Client: The target is UPF0125 protein DEM34_04970 from Spiribacter halobius: MAGSEATAYLSVEVAYARPERQEIVAVQVPAGTTVAGAIDASGIRERFPEIDLGAQPVGIYGHVVELTTRVRDRDRIEIYRPLQADPKAQRRERARRQRRRR

The starting minibinder is: SDEDRAELNLNRVKFLVLEYGPLYSKKYRKKLKKYGKKAAKKLKKAVGDRKKVAKIAIAFEKSIIKLFAEADEDEDED

Predicted starting complex, target first:
């Protein structure tokens, strides 16, 4: 916890996992920084331009959180990929197919 | 690290259970939770074995996709 009292900085990680690879970026951010702010500071969206925070859930230790949630020291923020055969997508496609048939 | 890989896979198992569980009846939520517990136990034992961790994660996702397809068929009666 060296330096935390002097600067009020937090050590957090931002993770993005693809099927073959997992990327974890460590970043230090001021106390009060949000999940969205930590993701921005990490630069991970520039490394993976397919990330869409409007569509992909973001979580901390497996629990989905809002982008406005304040991070805590040693949090690991994860940007989750959807399931490959997503049941939500399948339900929407089924409803669309039913409408077209009639 | 190997510990990071295992932790990320454990957290994804938790995420999938929590995110998709509420879409289904109590019967299927219980099965999903059971599958998640089994996968988590296997992942914890496989820490340090990259191929085994990946295999367990892939197998879990395949099994829950199959479970959800079964649940969707049961709920078609509505």

Consultant: All structures and outcomes here are computed, not measured.

Client: Suppose the binder acquires lysine 14 to leucine and leucine 23 to asparagine. Which way would binding move?

Consultant: Lys14 touches the target's Gly62 and His63; Leu23 meets its Lys88 and, through the backbone, Arg91. Binding most likely moves downward. No reliable pose emerges, leaving the cause unclear.

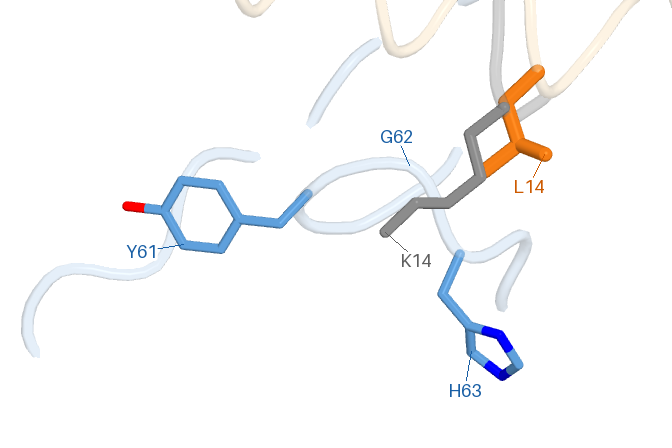
Lysine 14 to leucine near target Gly62 and His63, with the old side chain gray, the new orange and target residues blue. These views use one predicted model apiece and draw its polar contacts as dashes; the discussion ignores those that don't recur across predictions.

Client: Do aspartate 4 to lysine, leucine 16 to lysine and aspartate 76 to asparagine strengthen binding?

Consultant: The aspartates pair with target Arg76 and Arg94, respectively; Leu16 touches target Leu83. No, predicted binding weakens greatly, with no dependable pose. Removing acids and adding lysines probably suits this arginine-rich surface poorly.

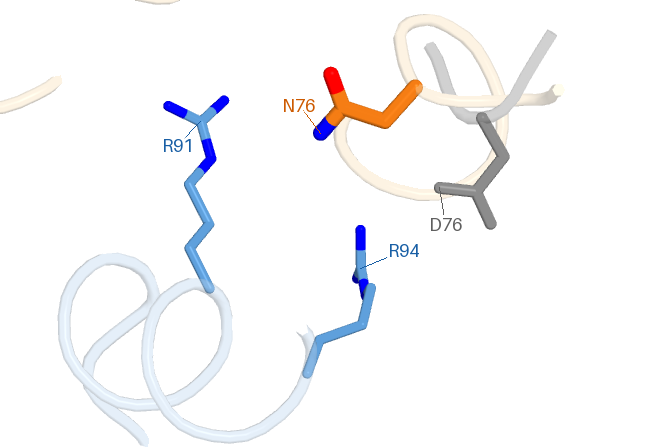
Aspartate 76 to asparagine, overlaid on the earlier pose, near target Arg91 and Arg94.

Client: Should I worry about arginine 5 to methionine with arginine 12 to glutamine?

Consultant: Arg5 touches target Gln22; Arg12 hydrogen-bonds to target Arg81's backbone. No, they should enhance binding. Met5 adds contact with target Glu20 and a backbone bond to Gln22. Gln12 keeps its predecessor's bond and packs against Arg81, perhaps easing charge repulsion. This becomes the parent sequence.

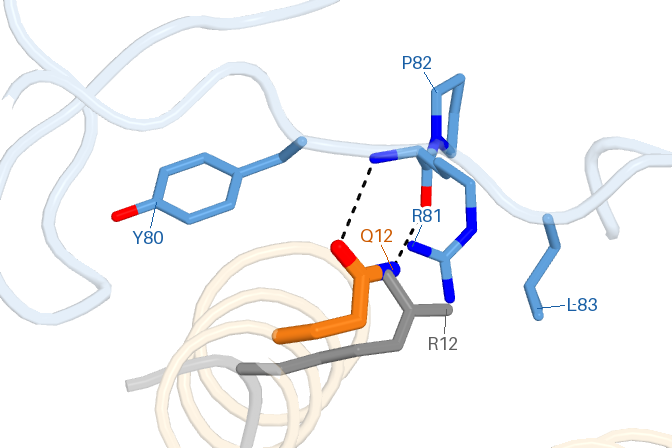
Arginine 12 to glutamine beside target Arg81.

Client: Do glutamate 19 to tyrosine, alanine 57 to tyrosine and isoleucine 64 to leucine weaken or strengthen binding?

Consultant: In order, the originals graze target Val64, touch Pro19 and touch Leu83. Predicted binding strengthens. Tyr19 reaches target Pro57 and Lys88, and Tyr57 adds Arg81, while Leu64 loses steady contact. The rings plausibly cover more surface. All three join the parent sequence.

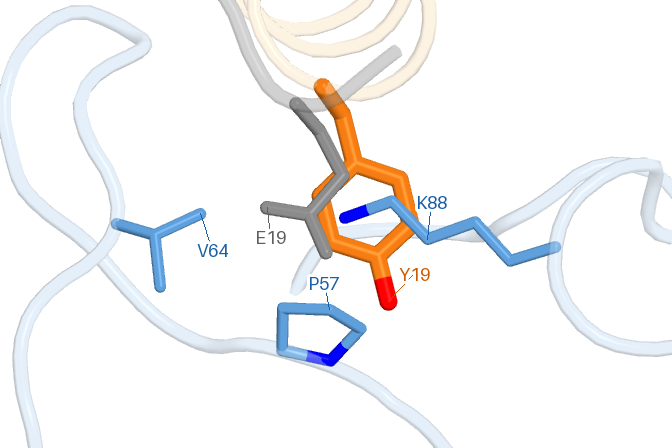
Glutamate 19 to tyrosine near target Pro57, Val64 and Lys88.

Client: How do tyrosine 20 to phenylalanine, tyrosine 24 to proline and isoleucine 58 to arginine change affinity?

Consultant: Tyr20 hydrogen-bonds to target Asp86 and Leu83's backbone; Tyr24 touches target Arg91, and Ile58 target Pro19. Predicted affinity falls sharply, without a trustworthy pose. Losing the hydroxyl may matter, as may proline's backbone constraint.

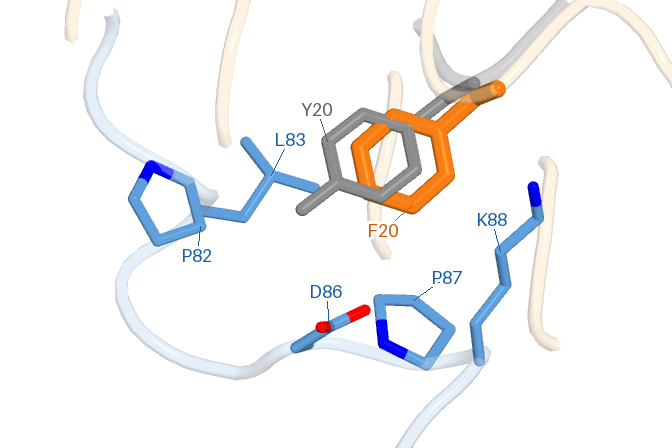
Tyrosine 20 to phenylalanine near target Leu83 and Asp86.

Client: Where would binding go with phenylalanine 15 to methionine, leucine 23 to proline and glutamate 61 to tyrosine?

Consultant: On the target, Phe15 lies among Pro57, Tyr80 and Pro82, Leu23 spans Pro87, Lys88 and Arg91, and Glu61 touches Leu83. Far downward, most likely. No convincing pose forms; proline may disrupt the binder's first helix.

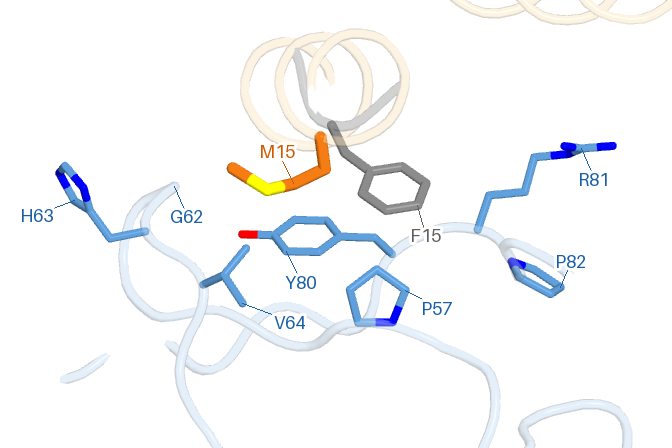
Phenylalanine 15 to methionine near target Pro57, Tyr80 and Pro82.

Client: Do asparagine 11 to valine, tyrosine 19 to aspartate and isoleucine 65 to leucine tighten binding?

Consultant: Asn11 hydrogen-bonds to target Glu78, Tyr19 touches target Pro57 and Lys88, and Ile65 brushes target Leu83. No, predicted binding drops steeply. Leu65 packs against Leu83, but Val11's side chain cannot hydrogen-bond and Asp19 loses steady contact, which probably costs more.

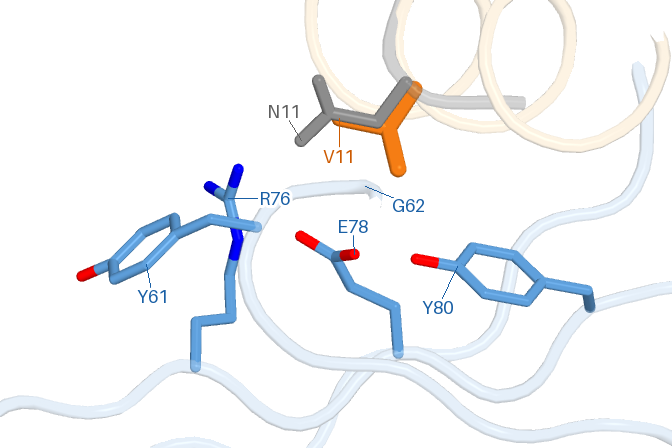
Asparagine 11 to valine near target Glu78 and Tyr80.

Client: Could leucine 8 to phenylalanine, leucine 10 to alanine and lysine 52 to alanine wreck binding?

Consultant: Only Leu8 has steady contacts: target Ala15, Ala17, Gln22, Ile24 and Glu78. No, binding should improve. Phe8 trades Gln22 and Ile24 for Tyr16, its flat ring plausibly suiting that strand. The new alanines make no lasting contact. All three enter the parent sequence.

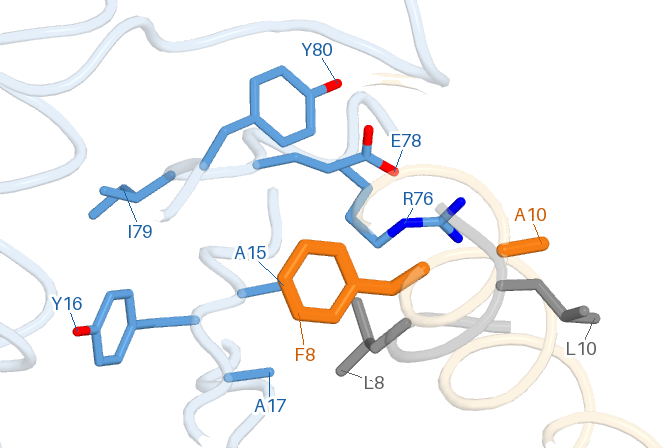
Leucine 8 to phenylalanine and leucine 10 to alanine, with target Ala15, Tyr16 and Ala17.

Client: Do glutamate 7 to leucine, tyrosine 20 to arginine and leucine 64 to glutamine help or hurt?

Consultant: Glu7 pairs with target Arg76, Tyr20 holds target Leu83 and Pro87, and Leu64 skims Leu83. Predicted binding weakens greatly, and the pose is uncertain. Sacrificing both a salt bridge and ring packing could explain it.

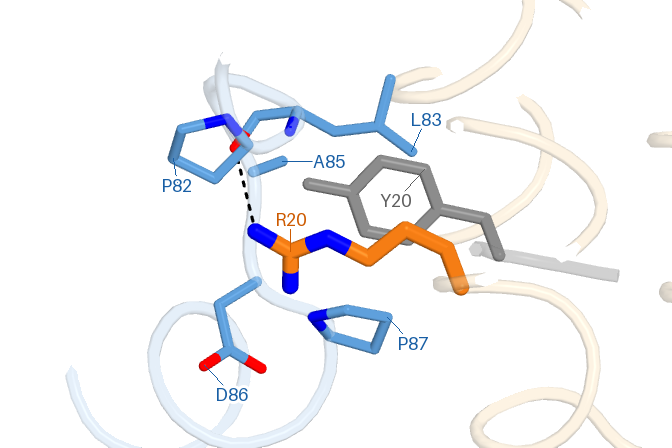
Tyrosine 20 to arginine near target Leu83 and Pro87.

Client: What do glutamine 12 to glutamate and phenylalanine 68 to leucine do to affinity?

Consultant: Gln12 bonds to target Arg81's backbone; Phe68 covers target Leu83 and Pro87. They probably lower it considerably. Glu12 keeps the bond, but Leu68 only grazes Leu83, and binder Tyr24 and Glu75 release target Arg91. The smaller side chain may leave that end unsupported.

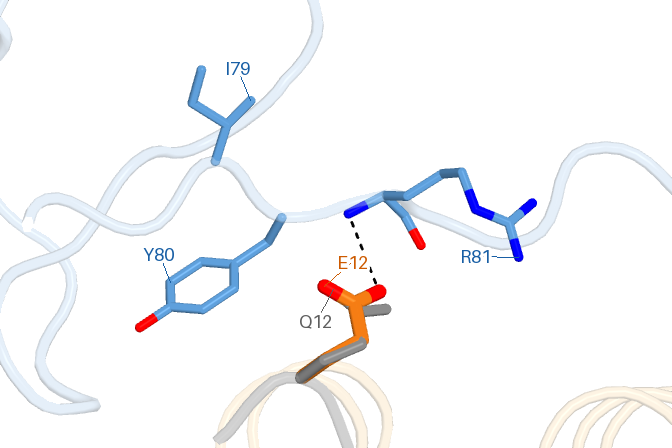
Glutamine 12 to glutamate near target Tyr80 and Arg81.

Client: Which way would aspartate 4 to glutamine, glutamine 12 to tyrosine and aspartate 72 to glutamine move binding?

Consultant: Asp4 pairs with target Arg76 near like-charged Glu13, Gln12 holds target Arg81, and Asp72 bridges target Arg91 and Arg94. Steeply downward, most likely. Gln4 hydrogen-bonds to Glu13 and Tyr12 retains the backbone bond, but the aspartates' salt bridges vanish, a plausible cause.

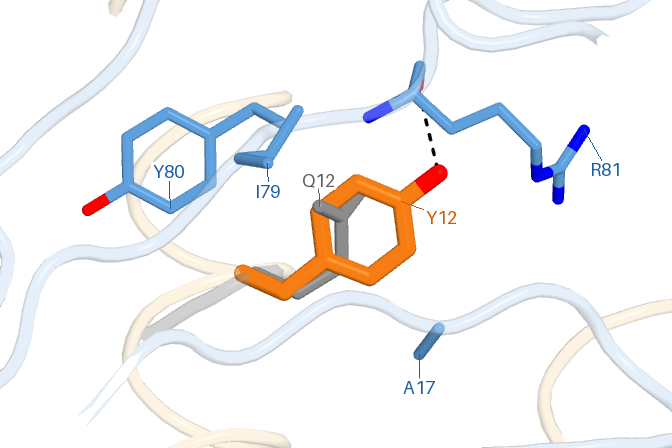
Glutamine 12 to tyrosine beside target Tyr80 and Arg81.

Client: Do phenylalanine 15 to leucine, isoleucine 58 to valine and glutamate 61 to tryptophan bring stronger binding?

Consultant: Phe15 contacts target Pro57, Tyr80 and Pro82, Ile58 touches target Pro19, and Glu61 pairs with target Arg81. No, predicted binding is much weaker, with no credible pose. Reduced packing and a lost charge pair are possible reasons.

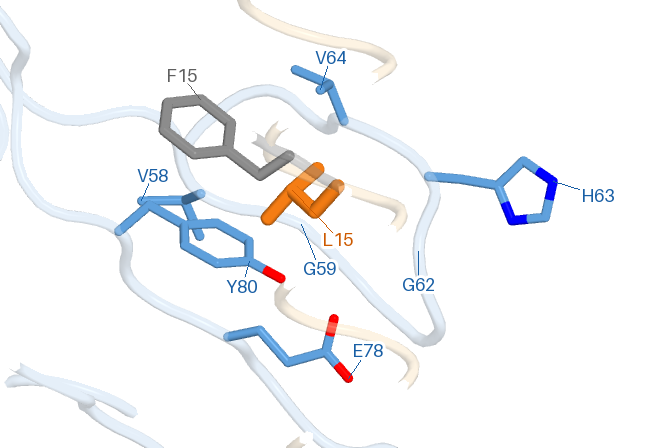
Phenylalanine 15 to leucine near target Val64 and Tyr80.

Client: Should tyrosine 19 to methionine, phenylalanine 68 to tyrosine and glutamate 75 to glycine worry me?

Consultant: In order, the originals meet target Pro82, Leu83 with Pro87, and Arg91. Yes, binding is predicted to worsen. Met19 keeps Pro82, and Tyr68 hydrogen-bonds to Arg91 but leaves Leu83. That bond may not repay the lost packing and Glu75's salt bridge.

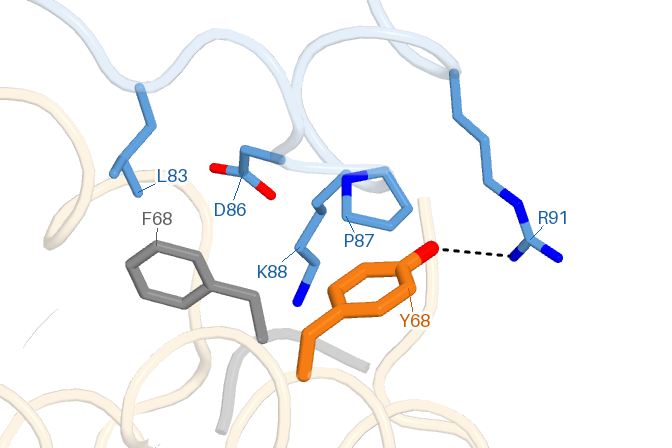
Phenylalanine 68 to tyrosine near target Leu83, Pro87 and Arg91.

Client: Do aspartate 4 to isoleucine, glutamate 61 to aspartate and phenylalanine 68 to glycine weaken or strengthen binding?

Consultant: The acids pair with target Arg76 and Arg81; Phe68 rests on target Leu83 and Pro87. Predicted binding weakens severely. Ile4 swaps its salt bridge for packing on target Ile24 and Arg76. Asp61 keeps its bridge, but neither it nor Gly68 holds Leu83, probably a costly loss.

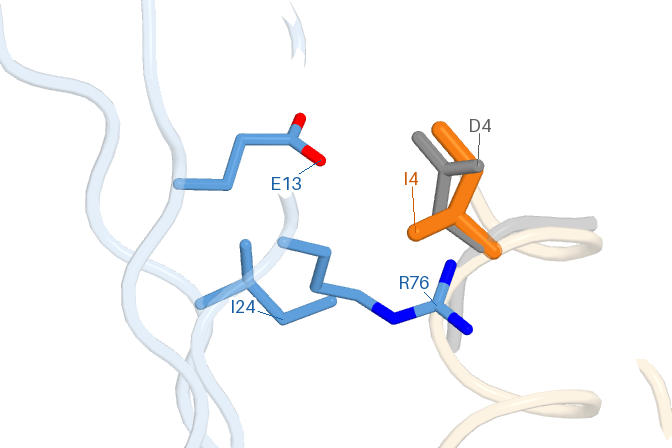
Aspartate 4 to isoleucine near target Glu13, Ile24 and Arg76.

Client: How do aspartate 4 to glycine, phenylalanine 15 to tyrosine and glutamate 61 to lysine affect affinity?

Consultant: Asp4 and Glu61 make those same salt bridges, and Phe15 contacts target Pro57, Tyr80 and Pro82. Affinity probably plunges. Gly4 hardly reaches the target, Tyr15 loses Pro82, and Lys61 puts positive charge beside Arg81, likely replacing attraction with repulsion.

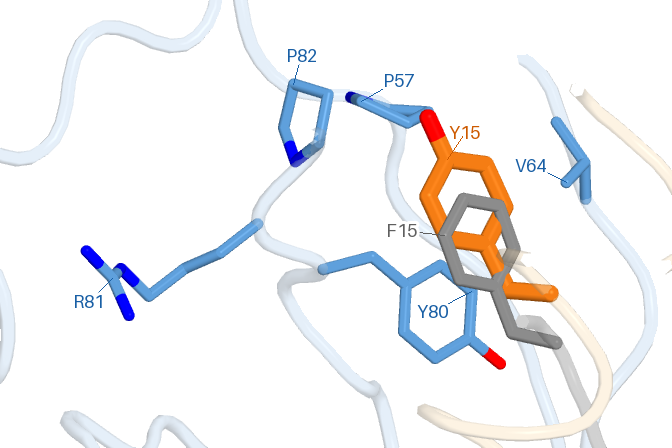
Phenylalanine 15 to tyrosine near target Pro57, Tyr80 and Pro82.

Client: Where would methionine 5 to tyrosine, phenylalanine 8 to isoleucine and glutamine 12 to lysine take binding?

Consultant: Met5 spans target Gln22 to Ile24, Phe8 covers target Ala15 to Ala17, and Gln12 bonds to target Arg81. Far downward, most likely. Tyr5 keeps only Gln22, Ile8 shifts toward target Ile24 and Arg76, and Lys12 loses the backbone bond. Together they apparently loosen the first helix's grip.

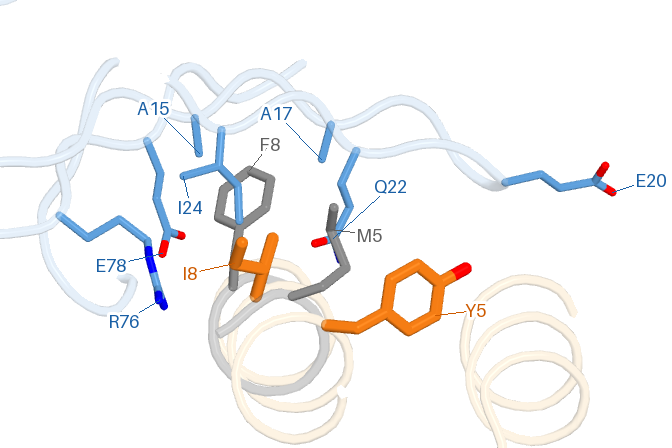
Phenylalanine 8 to isoleucine and methionine 5 to tyrosine near target Ala15, Gln22 and Ile24.

Client: Do phenylalanine 8 to leucine and valine 53 to tryptophan improve binding?

Consultant: Phe8 covers that same strand; Val53 brushes target Pro19 and Gln22. No, predicted binding falls substantially. Leu8 loses target Tyr16, while Trp53 takes up Gln22 and binder Tyr57 loses it. Earlier parent sequences carried Leu8, so crowding by tryptophan may contribute.

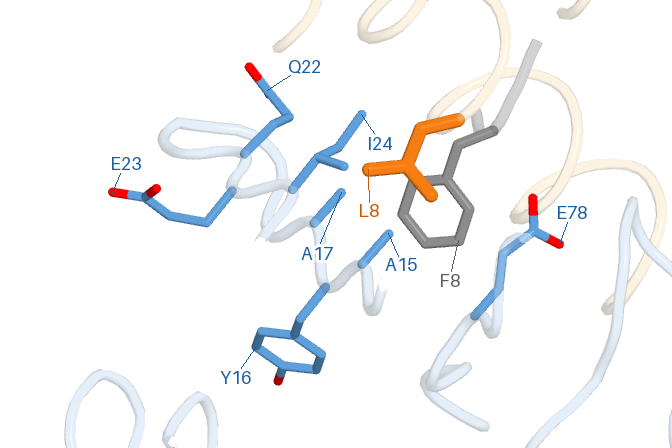
Phenylalanine 8 to leucine near target Ala15, Tyr16 and Ala17.

Client: Which design is best overall?

Consultant: The current parent sequence, predicted to bind far better than the start: SDEDMAEFNANQVKFLVLYYGPLYSKKYRKKLKKYGKKAAKKLKKAVGDRKAVAKIYIAFEKSLIKLFAEADEDEDED

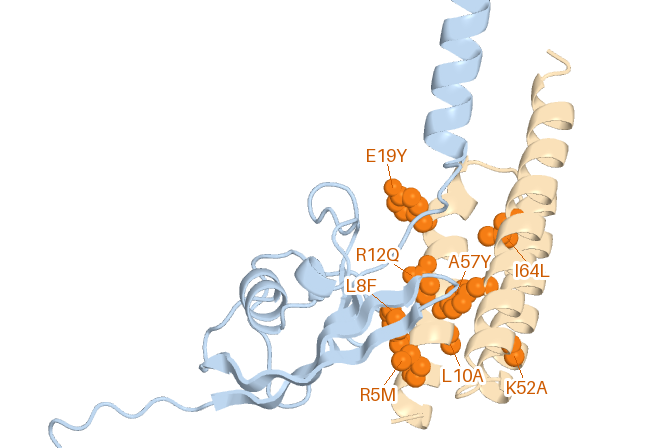
The final complex, with the target pale blue, the binder pale orange and side chains differing from the start as orange spheres.

Client: What does this target want from a binder?

Consultant: Mutations came in groups, so individual roles are inferred. The predictions favor aromatic rings: binder Phe8 on the target's Ala15 strand, Phe15 and Tyr19 around its Pro82, Tyr20 and Phe68 on its Leu83 and Pro87, and Tyr57 by its Pro19. Binder Met5, Leu16 and Leu23 add nonpolar packing, while the amides of Asn11 and Gln12 bond to target Glu78 and Arg81's backbone.

They also favor acids facing target arginines: binder Asp4 and Glu7 at Arg76, Glu61 at Arg81, and Asp72 and Glu75 around Arg91 and Arg94. They disfavor removing or reversing those charges, shrinking the rings, and placing proline near the end of the first helix.